Mutating a nanobody against a bacterial TNT domain-containing protein

The target, a bacterial TNT domain-containing protein: MKLPVGTLVDRYGYPGGTFVSPVGTPYPMRALPPGSNQKPYTIYKVLKPIDNVAASKIMPWFGEIGLGIQYELPKSVKSYIEAEHLEEVKIGNVKN

The starting nanobody (both chains numbered sequentially): EVQLVESGGGLVQAGGSLRLSCVASGITVRTSQLAWYRQPPGNERDWVATIYRRIILYADSVKGRFTVSRDNAKNTLYLQMNSLEPEDTATYYCWDVLNRIWGQGTLVTVSS

All structures here are predicted, and every verdict on binding was computed from them rather than measured.

1. T50L in CDR2 ranked far worse than the parent, the best design so far. The binder's Thr50 had hydrogen-bonded to the backbone of target Gly6 and packed against Leu8 in the same strand. The leucine candidate could not be docked reliably. Leucine is larger and has no hydroxyl, so the lost bond and crowding were both plausible causes.

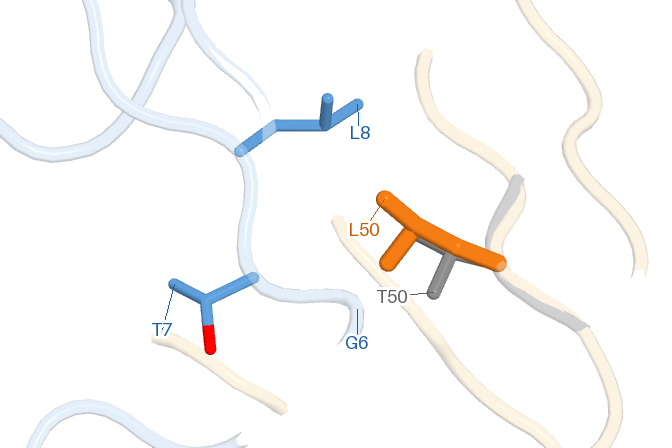
T50L laid onto the parent's pose near target Gly6, Thr7 and Leu8, with the old side chain gray, the new one orange and target residues blue. Here and below, any dashes link polar atoms that lie close in one sampled model; only those that persist from model to model count as bonds in the text.

2. L57F, also in CDR2, was favored by the calculation and became the parent. Leu57 had rested against target Leu8 and Lys45. Phenylalanine kept both and reached Gly6, while the binder's Leu98 picked up target Gly24. A broad ring probably suited this surface because glycine leaves room and lysine offers a long hydrocarbon stem.

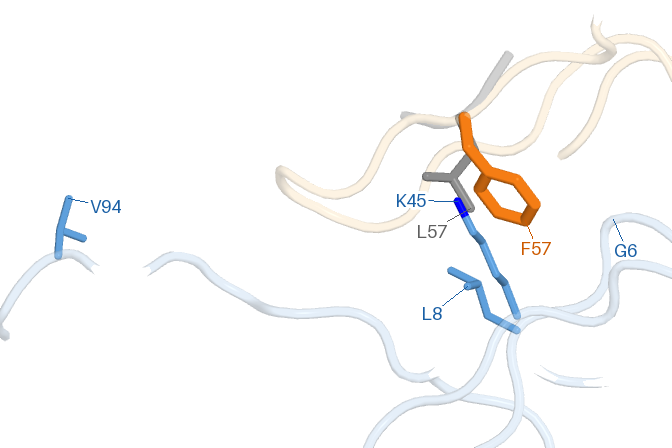
L57F with target Gly6, Leu8, Lys45 and Val94.

3. Y52W in CDR2, with V97H and R100Q in CDR3, ranked better, and all were carried forward. Tryptophan kept tyrosine's packing on target Val23 and Gly24 and extended to Val94. Val97 had only grazed target Thr7 and Pro22, whereas histidine packed against both and against Tyr71, to which it also hydrogen-bonded. Position 100 stayed peripheral, brushing target Met1 and Tyr71 instead of Ile69. The binder's Gln33 exchanged a backbone hydrogen bond to target Val23 for packing, and Leu98 lost Gly24. The larger rings plausibly helped, but no single mutation could be credited.

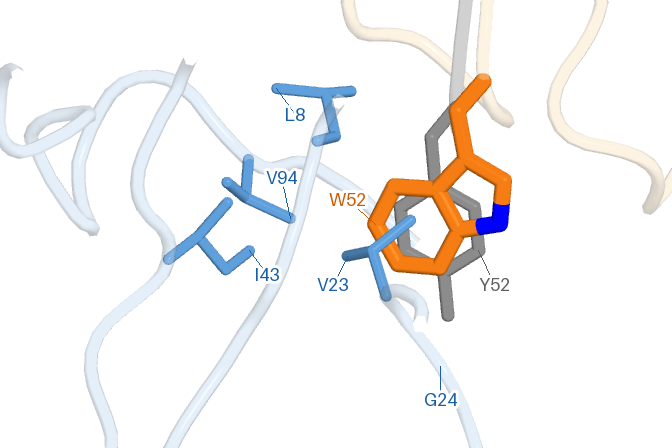
Y52W with target Leu8, Val23, Gly24, Ile43 and Val94.

4. H97D ranked worse, so histidine stayed. Aspartate made only glancing contact with target Thr7 and Pro22, and lost both the packing and the hydrogen bond at Tyr71. A short, charged side chain seemed a poor substitute for a ring that could lie against these residues and reach the tyrosine.

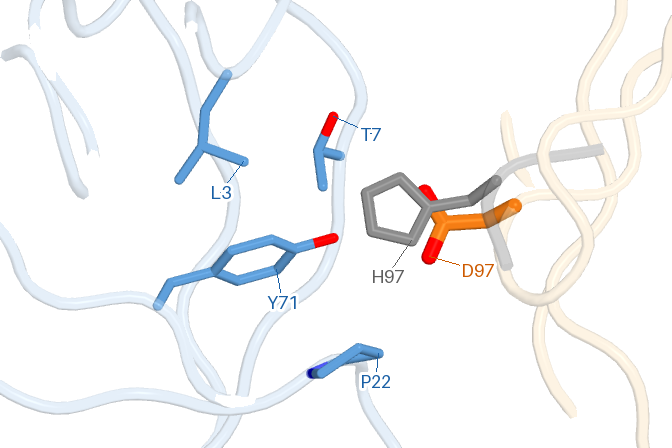
H97D with target Leu3, Thr7, Pro22 and Tyr71.

5. The calculation disfavored R54K in CDR2. Arg54 had no lasting contact with the target, and lysine merely brushed Val94 and Lys95. Elsewhere, the binder's Leu98 moved from target Pro22 to Thr25, Gln33 regained its bond to the Val23 backbone, and Gln100 packed on Ile69. These shifts suggested an indirect effect, since the local contacts did not explain the result. Arginine was retained.

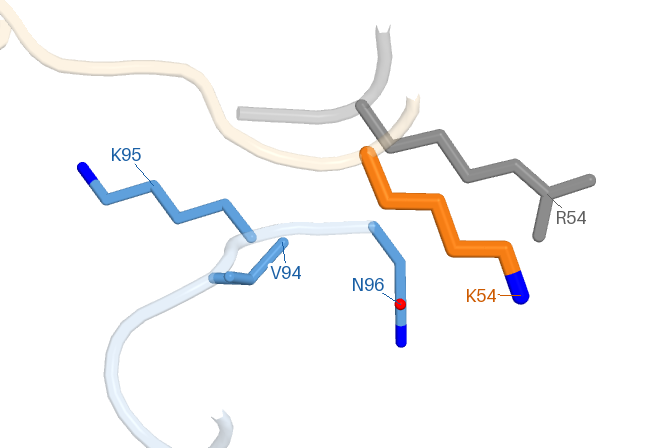
R54K with target Val94, Lys95 and Asn96.

6. W52F and F57A in CDR2, combined with L98F in CDR3, ranked far worse and were dropped. In the parent, Trp52 covered target Val23, Gly24 and Val94, Phe57 covered Gly6, Leu8 and Lys45, and Leu98 touched Pro22. No dependable binding arrangement emerged for the candidate. Shrinking two aromatic side chains probably removed much nonpolar surface, although the added bulk at 98 could also have contributed.

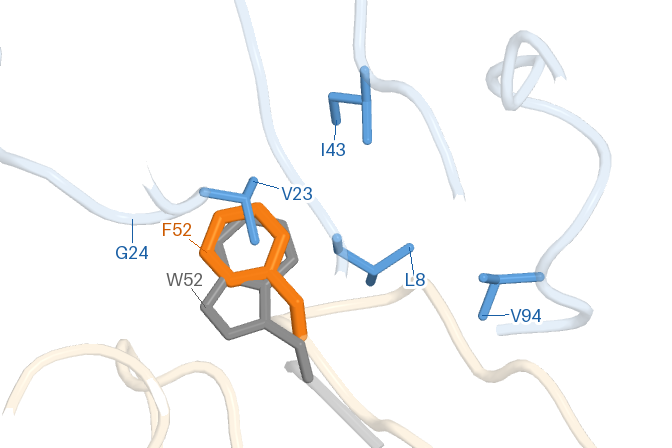
W52F with target Leu8, Val23, Gly24, Ile43 and Val94.

7. With T50I, the candidate ranked far worse and its placement on the target was uncertain. Isoleucine shares threonine's branching next to the backbone but cannot make its side-chain hydrogen bond to target Gly6. Since leucine had fared similarly, this CDR2 site appeared to need a small polar group more than extra hydrophobic bulk beside Leu8. Thr50 was kept.

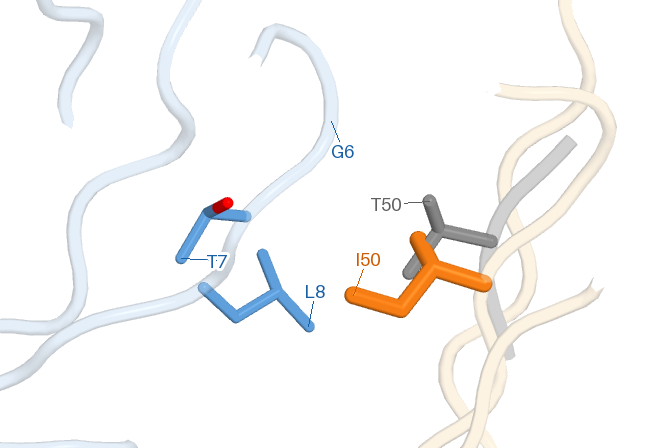
T50I with target Gly6, Thr7 and Leu8.

8. L98P in CDR3 was disfavored, leaving the parent unchanged. Leucine had packed against target Pro22, while proline made no persistent contact. The lost packing may have mattered, but proline also restricts the backbone and could have strained the loop right beside the binder's His97.

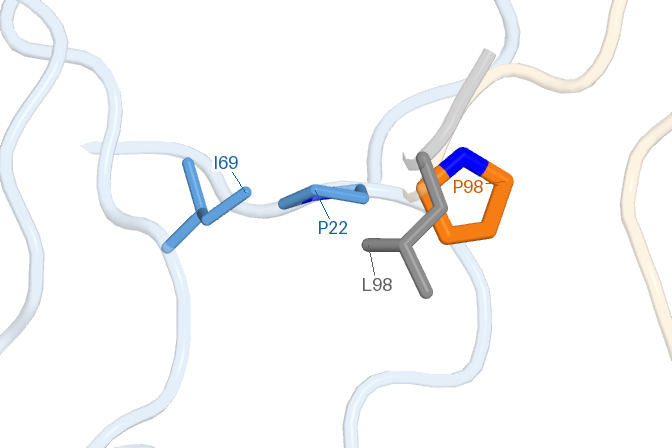
L98P with target Pro22 and Ile69.

9. Q33R in CDR1, together with I55L and F57T in CDR2, ranked far worse and was not kept. Gln33 had hydrogen-bonded to the backbone of target Leu8 and packed on Leu8 and Val23. Ile55 had touched target Val89 and Val94, and Phe57 had lain across Gly6, Leu8 and Lys45. The candidate yielded no trustworthy complex. A long, charged arginine among nonpolar residues and the loss of the phenyl ring were both possible causes, but the combination could not separate them.

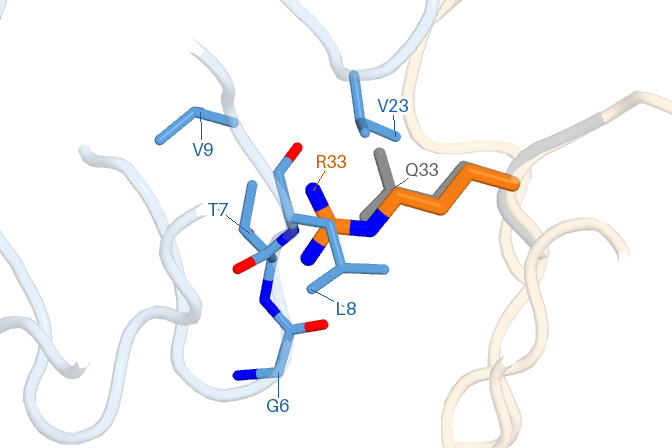
Q33R laid onto the parent's pose, with target Gly6, Thr7, Leu8, Val9 and Val23.

10. Q33F alone also ranked far worse, and glutamine remained. The model could not settle on how this candidate would sit. Although target Leu8 and Val23 are hydrophobic, a phenyl ring cannot replace glutamine's hydrogen bond to the Leu8 backbone, and it may have been too wide for the space.

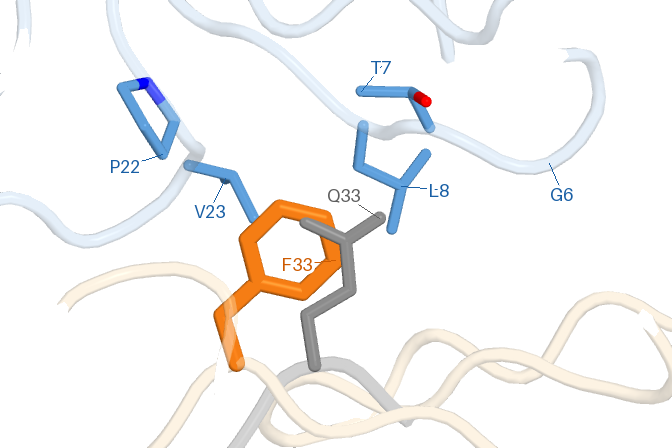
Q33F with target Gly6, Thr7, Leu8, Pro22 and Val23.

11. The calculation strongly disfavored Q33I, again without a reliable complex, and it was discarded. Isoleucine is smaller than phenylalanine, so bulk alone was an unlikely explanation at this CDR1 position. Every replacement tried had removed glutamine's amide, which suggested that its particular reach and hydrogen bonding to the backbone of target Leu8 mattered.

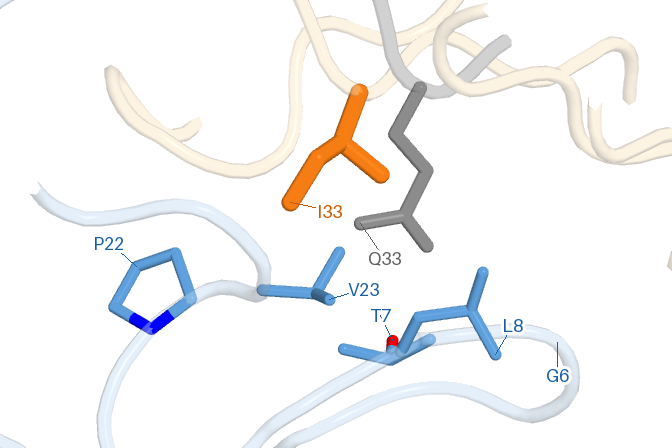
Q33I with target Gly6, Thr7, Leu8, Pro22 and Val23.

12. R54E ranked worse, so Arg54 stayed. Neither side chain held a steady contact with the target. As with lysine, the binder's Leu98 left target Pro22 for Thr25, Gln33 bonded to the Val23 backbone and Gln100 met Ile69. In addition, Gln33 lost its packing on Val23, and Trp52 lost Gly24. Positive and negative replacements had both been disfavored, so charge alone could not account for the result. Arginine may have helped shape CDR2, though the contacts did not establish this.

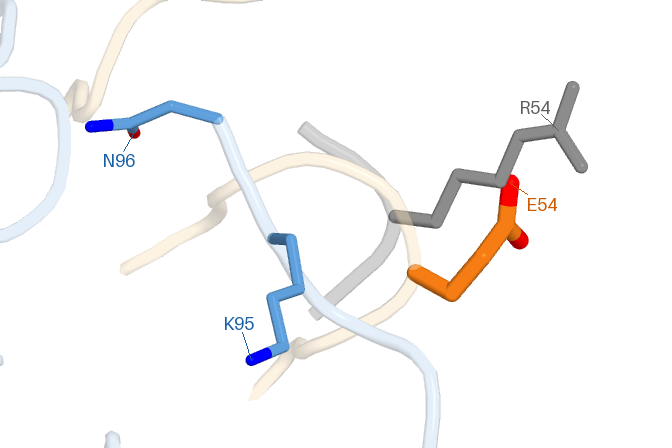
R54E with target Lys95 and Asn96.

13. I55R and F57Y in CDR2, with L98K in CDR3, ranked level with the parent and were not adopted. Arg55 packed on target Ile43 and Gly92 in place of Val89 and Val94. Tyr57 kept Leu8 and Lys45 and traded Gly6 for Val89, while Lys98 gave up leucine's contact with Pro22. Gains and losses may have cancelled, and the tie did not show that each mutation was harmless.

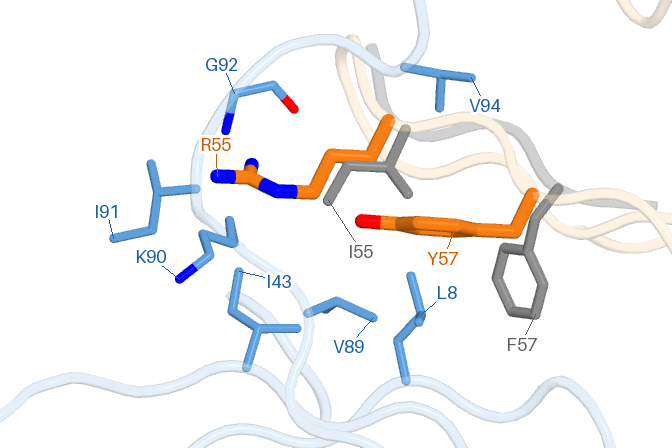
I55R and F57Y with target Leu8, Ile43, Val89, Ile91, Gly92 and Val94.

14. F57Y by itself ranked worse, and phenylalanine was retained. Tyrosine preserved the packing on target Gly6, Leu8 and Lys45 and even added a hydrogen bond to the Gly6 backbone, so the contacts did not explain the decline. One possibility was that moving the hydroxyl out of water cost more than the bond returned. An extra hydrogen bond did not guarantee a better rank.

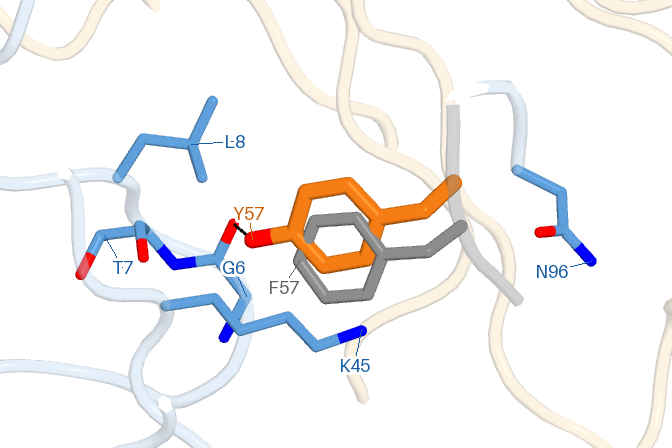
F57Y with target Gly6, Thr7, Leu8, Lys45 and Asn96.

15. I55L by itself ranked better and became the parent. Ile55 had touched both Val89 and Val94 in the target's C-terminal loop. Leucine kept only Val94, while the binder's Phe57 took over Val89 and left Gly6. Moving the branch one carbon outward may have let these CDR2 side chains fit together better. The result also suggested that the other mutations had been responsible for candidate 9's poor rank.

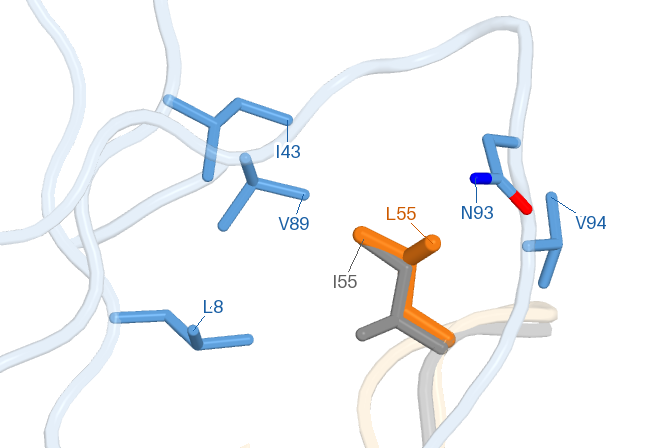
I55L with target Leu8, Ile43, Val89, Asn93 and Val94.

16. R30S in CDR1 left the ranking essentially unchanged and was not carried forward. Neither arginine nor serine made a sustained contact with the target, which probably explained the indifference to size and charge. The binder's Leu55 gained packing on target Ile91 without a clear benefit.

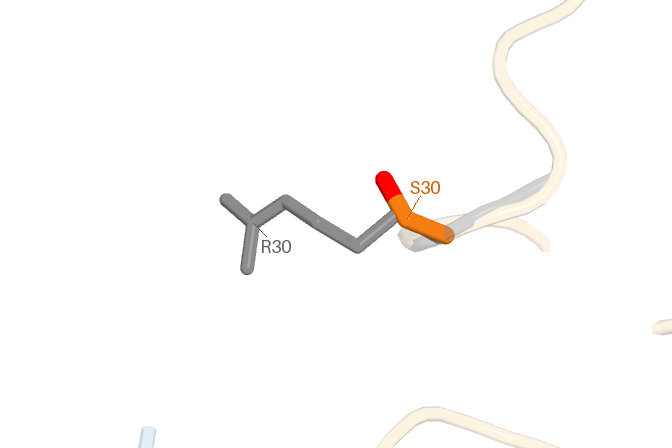
R30S, with no target residue close enough to be drawn.

The best design was candidate 15, carrying Y52W, I55L, L57F, V97H and R100Q: EVQLVESGGGLVQAGGSLRLSCVASGITVRTSQLAWYRQPPGNERDWVATIWRRLIFYADSVKGRFTVSRDNAKNTLYLQMNSLEPEDTATYYCWDHLNQIWGQGTLVTVSS

It ranked far better than the starting nanobody, and its interface was predicted with moderate confidence.

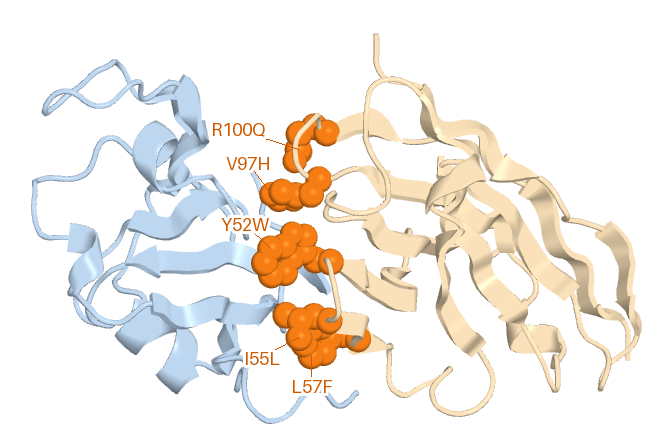
The whole final complex, with the target pale blue, the binder pale orange and side chains that differ from the start as orange spheres.

The predictions favored a binder that hydrogen-bonded to the backbone of the target's N-terminal stretch: Gln33 to Leu8, Thr50 to Gly6 and framework Tyr37 to Val5. Framework Trp47 packed on target Val5 and Gly6, and Lys63 on Asn96, although no framework position was varied.

Around these bonds, the calculation favored aromatic and aliphatic side chains. The binder's Trp52 covered target Val23 and Gly24, Leu55 met Val94, and Phe57 spanned Leu8, Lys45 and Val89. In CDR3, His97 supplied a polar ring that packed on target Pro22 and bonded to Tyr71, with Leu98 also against Pro22.

The mutations most clearly to avoid, by these predictions, were hydrophobic replacements of Gln33 or Thr50, followed by aspartate at 97, proline at 98 and tyrosine alone at 57. Combinations that removed the ring at 57 also ranked far worse. Arg54 was preferred to lysine or glutamate despite having no steady target contact, whereas position 30 tolerated serine.